A binder for this site had to satisfy two kinds of chemistry at once. The target, a thioesterase domain-containing protein from Corynebacterium, offered a strand with exposed backbone hydrogen-bonding groups and, beside it, a helix that mixed nonpolar and acidic side chains. The starting design, a 64-residue minibinder, paired its second strand with the target strand and laid its helix across the neighboring surface. All structures and effects on binding described here were computed, not measured.

Target sequence: MHTYSHRVRYHEVDGQGYLFNARYLEIADVAFTELARALGLEITPTDENDFDPSVVTAALEYRSPARFDDVLDVDVTVTHVGRSSFSVVLTVTTGERHVNTIKLTYVNVDAPNARSRPLSPTAAAALRDILDT

Starting binder sequence: SMKIVVTASYEDGRITITLELRDPDDGSFSNLRFKLRMLLLVEDAYKEFLRSSDKVVVYVVEFN

Backbone model:
Amino acid sequence: MHTYSHRVRYHEVDGQGYLFNARYLEIADVAFTELARALGLEITPTDENDFDPSVVTAALEYRSPARFDDVLDVDVTVTHVGRSSFSVVLTVTTGERHVNTIKLTYVNVDAPNARSRPLSPTAAAALRDILDT
Amino acid sequence: SMKIVVTASYEDGRITITLELRDPDDGSFSNLRFKLRMLLLVEDAYKEFLRSSDKVVVYVVEFN
């Protein structure tokens, strides 16, 4: 389990003071990137990078709204590790209130060839080490 | 051509939005372009759902 924290900024809210609905996906992607960094799996925009995850599925369950100045804690859990893909569940809370649940499925891509490619043994092992924790 | 299936539904007091990439072809795995497209679709899906009288809305968006 890995936690990322985000304070809701004034430019991120609508006229009612609620966090824009798409911002949850942005925050989720940042939280995943911080997990990848913690695992030593940095995402770089080079053709030589063997870890290049691309989102193929995103599901967002809106449970209660986040508001300006809320501090959102994002817990990231790896729920599935396949040959070329993996899934995470991101749980967004503020204090004890459940705000959103986000499920992402990534595919490791070979960008020059526009194809999926297997996770390296190192990446697969790192993800499996934290699977279902 | 890249297709994204967009589902918006309401059950048990919760709105769920699902975005799924279907039938990816050459160039569809550009991480930056895909992320931008998904952000735009989340806001549109939520607004389309609020306008709908149905409990479930499903549609497909195609990109060049």

Mutated positions always refer to the binder. Each variant was made from, and compared with, the best design up to that point, called the parent.

## Variant 1: Loop and helix

Changing F to Y at position 29 and V to M at position 42 gave a poorer predicted binder. In the loop, Y29 retained target V56 and V109 but lost V107. In the helix, M42 reached beyond target A22 to L60 and Y62, while binder Y46 lost its contact with that same tyrosine. The longer methionine may have displaced its neighbor, although either mutation could have been responsible.

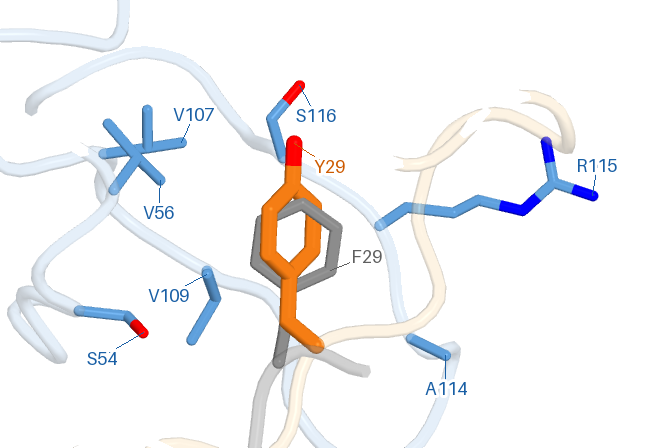
F to Y at position 29 near target V56, V107 and V109, with the old side chain in gray, the new one in orange and target residues in blue. These views use one predicted model apiece and draw its polar contacts as dashes; the text follows the consensus of the predictions, so the two can differ.

## Variant 2: Positions 2 and 42

With M to F at position 2 and V to I at position 42, the variant outperformed the starting design in silico and became the parent. Position 2, in the first strand, had no lasting target contact in either form. I42 kept target A22 and added N21 and L25. Its extra carbon plausibly filled space against the target helix, though an indirect contribution from F2 could not be excluded.

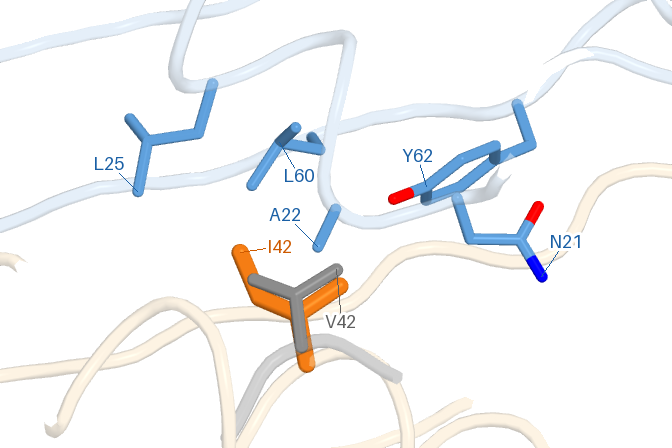
V to I at position 42, with target N21, A22, L25, L60 and Y62.

## Variant 3: The pairing strand

L to Q at position 19 was predicted to destabilize the complex severely, leaving no reliable binding arrangement. L19 had formed a backbone hydrogen bond with target A58, which glutamine could in principle also make, so that contact did not explain the result. The leucine side chain may have supported a nonpolar interior that tolerated an amide poorly.

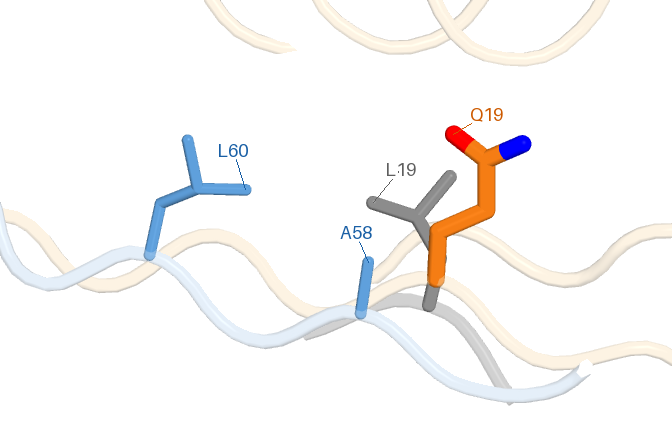
L to Q at position 19, beside target A58 and L60.

## Variant 4: Strand, loop and helix

This variant combined L to S at position 19, F to W at 29, F to V at 34 and Y to S at 46. It was expected to be a much weaker binder and could not be placed on the target with confidence. In the parent, F34 had rested against target V55 and V56, Y46 against N21 and Y62, and F29 against V56, V107, V109 and R115. Shrinking three side chains probably removed nonpolar packing while tryptophan demanded more room, but the effects could not be separated.

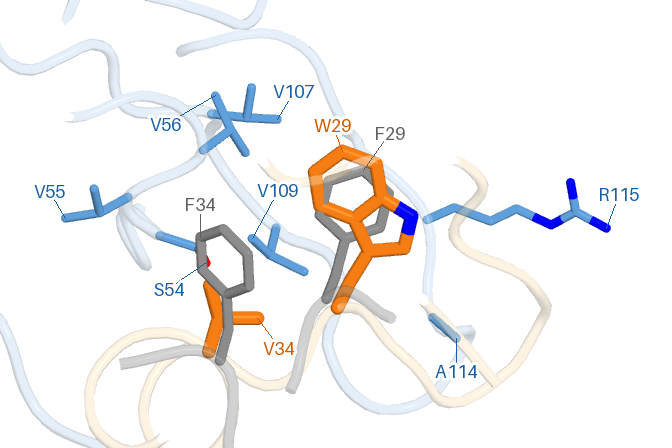
F to W at position 29 and F to V at position 34, with target residues including V55, V56, V107 and V109.

## Variant 5: Four conservative exchanges

The mutations I to V at position 15, L to F at 19, F to Y at 34 and L to I at 39 together underperformed in silico. V15 and F19 preserved the strand pairing, F19 gained contact with target L60, and Y34 added a hydrogen bond to the backbone of target V56. However, I39 lost target A22, and binder F29 lost target V107. New contacts were thus no guarantee of a better prediction.

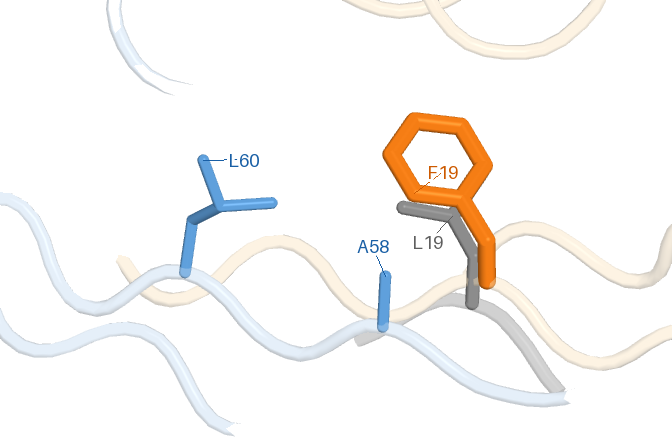
L to F at position 19, with target A58 and L60.

## Variant 6: Threonine in the strand

On its own, L to T at position 19 was predicted to be harmful. The backbone bond to target A58 survived, and binder E43 gained a hydrogen bond to target N21, but binder I42 lost its packing against that residue and E43 its packing against target A22. Threonine's branched shape suits strands, which may explain why it cost less than glutamine, although it could not supply leucine's nonpolar bulk.

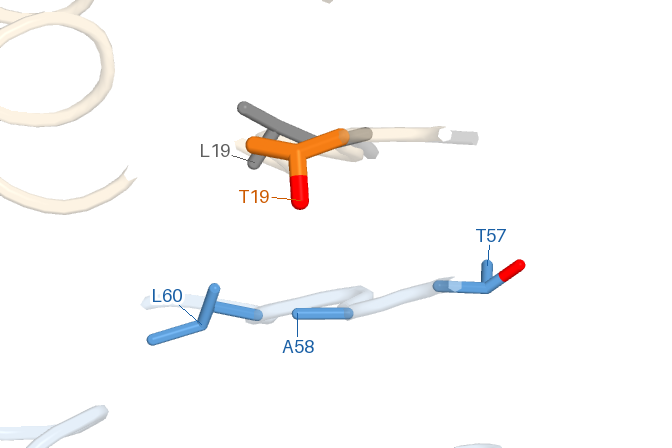
T in place of L at position 19, near target T57, A58 and L60.

## Variant 7: Positions 21 and 42

Replacing L with F at position 21 and I with L at position 42 yielded a poorer predicted binder. F21 held target V56 through both backbone and side chain, as leucine had. L42 exchanged target L25 for L60, and the adjacent binder E43 lost its packing against target N21 and A22. Side-chain shape at position 42 may therefore have mattered, though the larger F21 might also have shifted the fit.

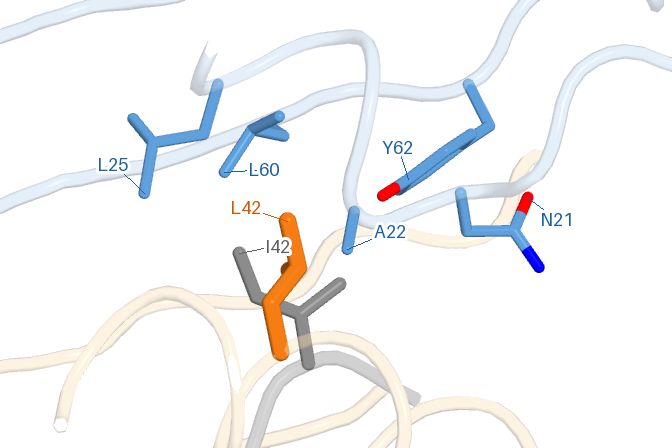
I to L at position 42, among target N21, A22, L25, L60 and Y62.

## Variant 8: Across the interface

Next came I to Y at position 17, D to N at 26, L to A at 39 and E to D at 43. The variant underperformed badly in silico, with no dependable model of the complex. Binder I17 had paired with target L60 and leaned against Y62, where a tyrosine might not fit. Binder E43 had hydrogen-bonded to the backbone of target N21 and A22, which the shorter aspartate might not reach. Binder D26 and L39 had also touched the target, so no single cause could be assigned.

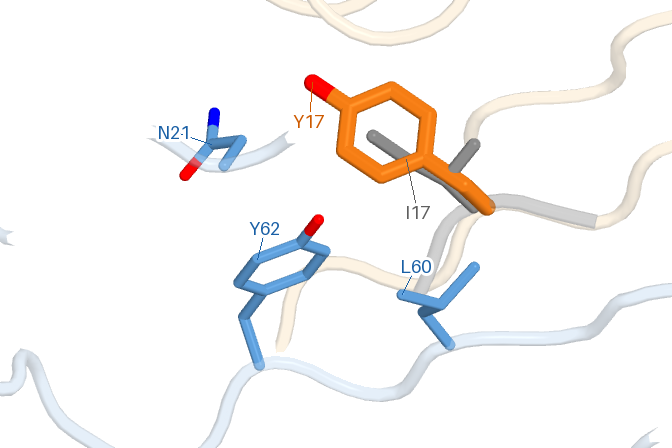
I to Y at position 17, with target N21, L60 and Y62.

## Variant 9: Threonine in the helix

L to T at position 39 was predicted to be harmless but brought no gain, and the parent was retained. Leucine had touched target A22, L25 and E26, whereas threonine reached only A22. The lost contacts apparently contributed little in this design.

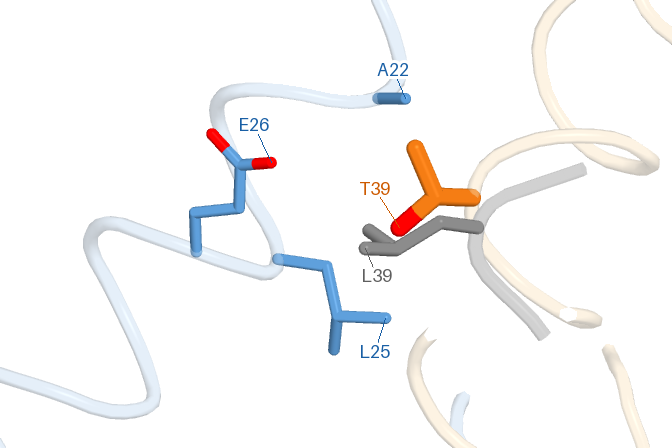
L to T at position 39, facing target A22, L25 and E26.

## Variant 10: A charge on the strand

T to E at position 18 was predicted to stabilize the complex and was carried forward. Both residues lay against target A59, and the glutamate formed no salt bridge with the target. Elsewhere, binder E43 gained a hydrogen bond to target N21 while losing packing against A22, and binder F29 lost target V107. These small shifts did not clearly account for the improvement.

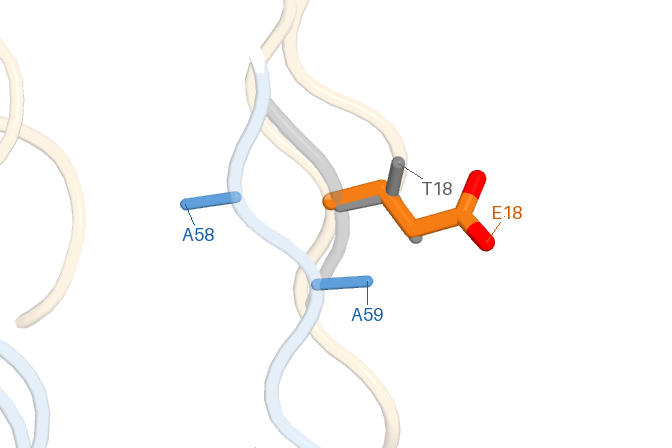
T to E at position 18, beside target A58 and A59.

## Variant 11: Positions 20 and 28

The variant carrying E to M at position 20 and S to T at position 28 was expected to be a weaker binder. Methionine only grazed target V56 and T57, as glutamate had, and T28 lost serine's faint contact with target A114. The contacts offered little explanation, although a nonpolar side chain may have been ill suited to a largely exposed strand position.

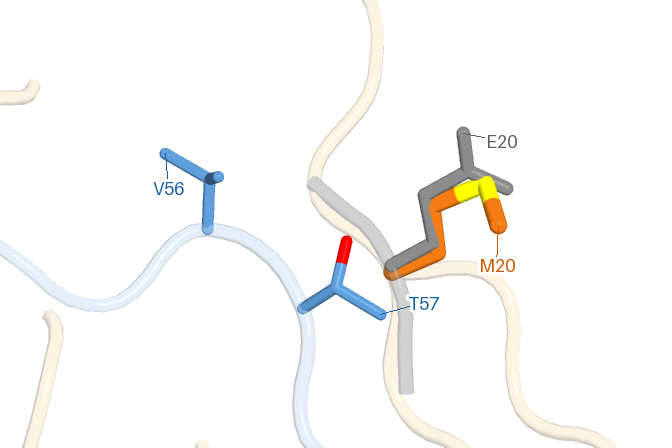
E to M at position 20, with target V56 and T57.

## Variant 12: A helix lysine

Mutating K to V at position 35 produced a better predicted binder, which became the parent. The lysine had formed a salt bridge with target D29, and valine gave this up for contact with target V55. Exposed salt bridges often contribute little, because the charges must shed water and the side chains lose freedom. A compact nonpolar residue may have suited this spot better.

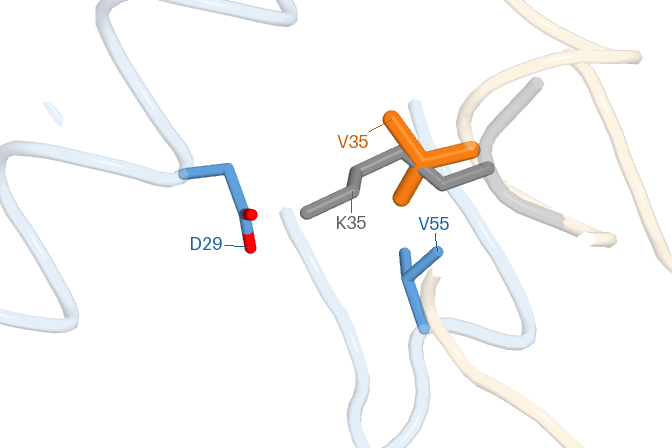
K to V at position 35, near target D29 and V55.

## Variant 13: Two charged residues

L to R at position 19 with S to E at position 30 was predicted to be very harmful, and no trustworthy binding mode remained. Binder S30 had only brushed target S54. Given the earlier results at position 19, a charge in a probably nonpolar environment was the likelier cause, though E30 was not tested alone.

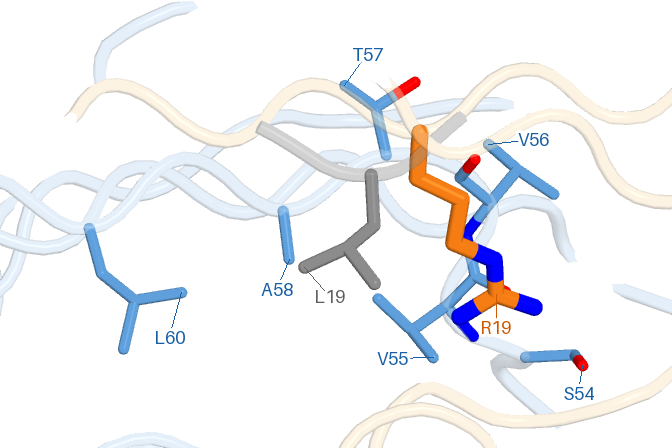
L to R at position 19, laid onto the earlier design's pose, with target S54 to A58 and L60.

## Variant 14: Positions 28 and 39

Together, S to Y at position 28 and L to M at position 39 were predicted to be helpful, and both were kept. Y28 made marginal contact with target A111, while M39 touched target A22, L25 and E26 just as leucine had. Binder V35 lost target V55, and binder E43 traded a hydrogen bond to target N21 for packing against A22. Flexible methionine may have settled more easily against the helix, but the contacts singled out neither mutation.

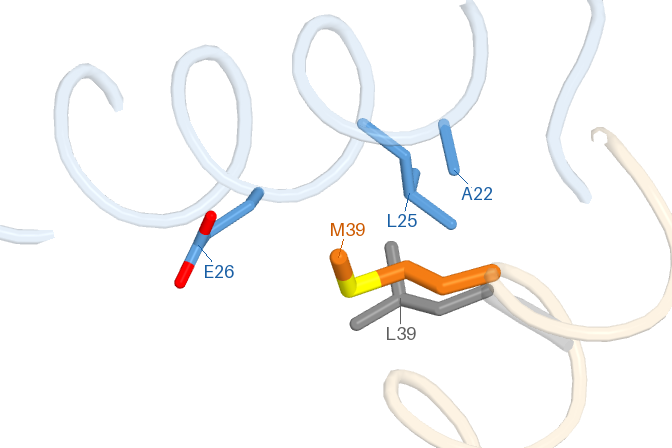
L to M at position 39, against target A22, L25 and E26.

## Variant 15: Positions 17 and 43

I to F at position 17 and E to L at position 43 gave a far poorer predicted binder whose placement was uncertain. Leucine could not reproduce glutamate's hydrogen bonds to the backbone NH groups of target N21 and A22, at the start of a helix, where a carboxylate is well suited. An aromatic ring might also have crowded target L60 and Y62. As in variant 8, both positions changed together, so either could have been decisive.

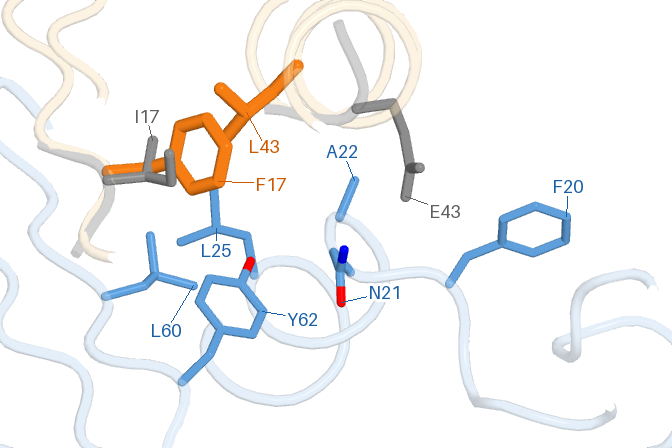
I to F at position 17 and E to L at position 43, with target F20, N21, A22, L60 and Y62.

## Variant 16: Four scattered positions

A variant with Y to K at position 10, R to V at 14, G to L at 27 and F to I at 49 outperformed the parent in silico and was adopted. Positions 10 and 49 had no persistent target contact, and position 27 remained barely within reach of target A114. R14 had touched target E61 but also lay close to the positively charged target R63, whereas V14 kept only the E61 contact. Binder M38 also gained target V56. Relief of charge repulsion was a plausible, though untested, explanation.

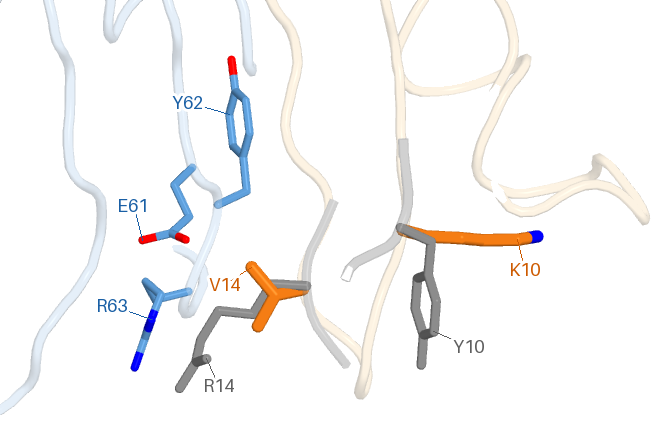
R to V at position 14 and Y to K at position 10, with target E61, Y62 and R63.

## The resulting design

Variant 16 was the best design overall. It was expected to be a much stronger binder than the starting design, and its interface was modelled with confidence.

Final binder sequence: SFKIVVTASKEDGVITIELELRDPDDLYFSNLRFVLRMMLLIEDAYKEILRSSDKVVVYVVEFN

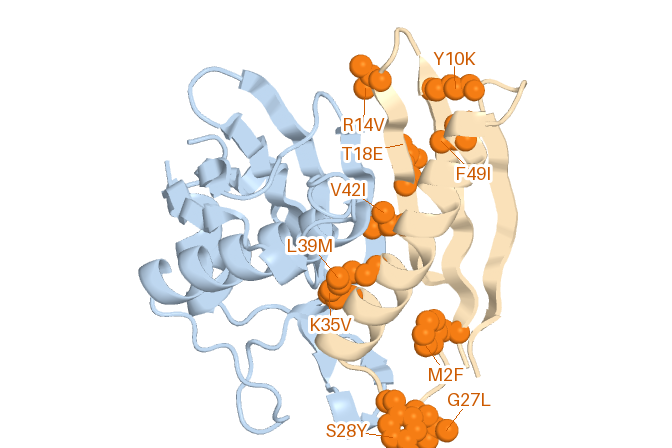
The final complex, with the target in pale blue, the binder in pale orange and side chains that differ from the start as orange spheres.

The predictions favored a binder strand whose positions 15, 17, 19 and 21 paired with the backbone of target Y62, L60, A58 and V56. Leucine was preferred at 19, where polar or charged replacements fared poorly, and isoleucine at 17, where aromatic rings appeared only in heavily penalized variants. Glutamate was favored at 18, and the uncharged valine at 14 avoided placing a positive charge beside target R63.

On the binder helix, the predictions favored valine over lysine at 35, isoleucine at 42 against target N21, A22 and L25, and glutamate at 43 to cap the target helix. F29 in the loop and Y46 beside target Y62 supplied aromatic packing, while position 39 accepted leucine, threonine or methionine. Variants that shortened or removed the carboxylate at 43, or stripped the rings from 34 and 46, were strongly disfavored, although those mutations were only tested alongside others.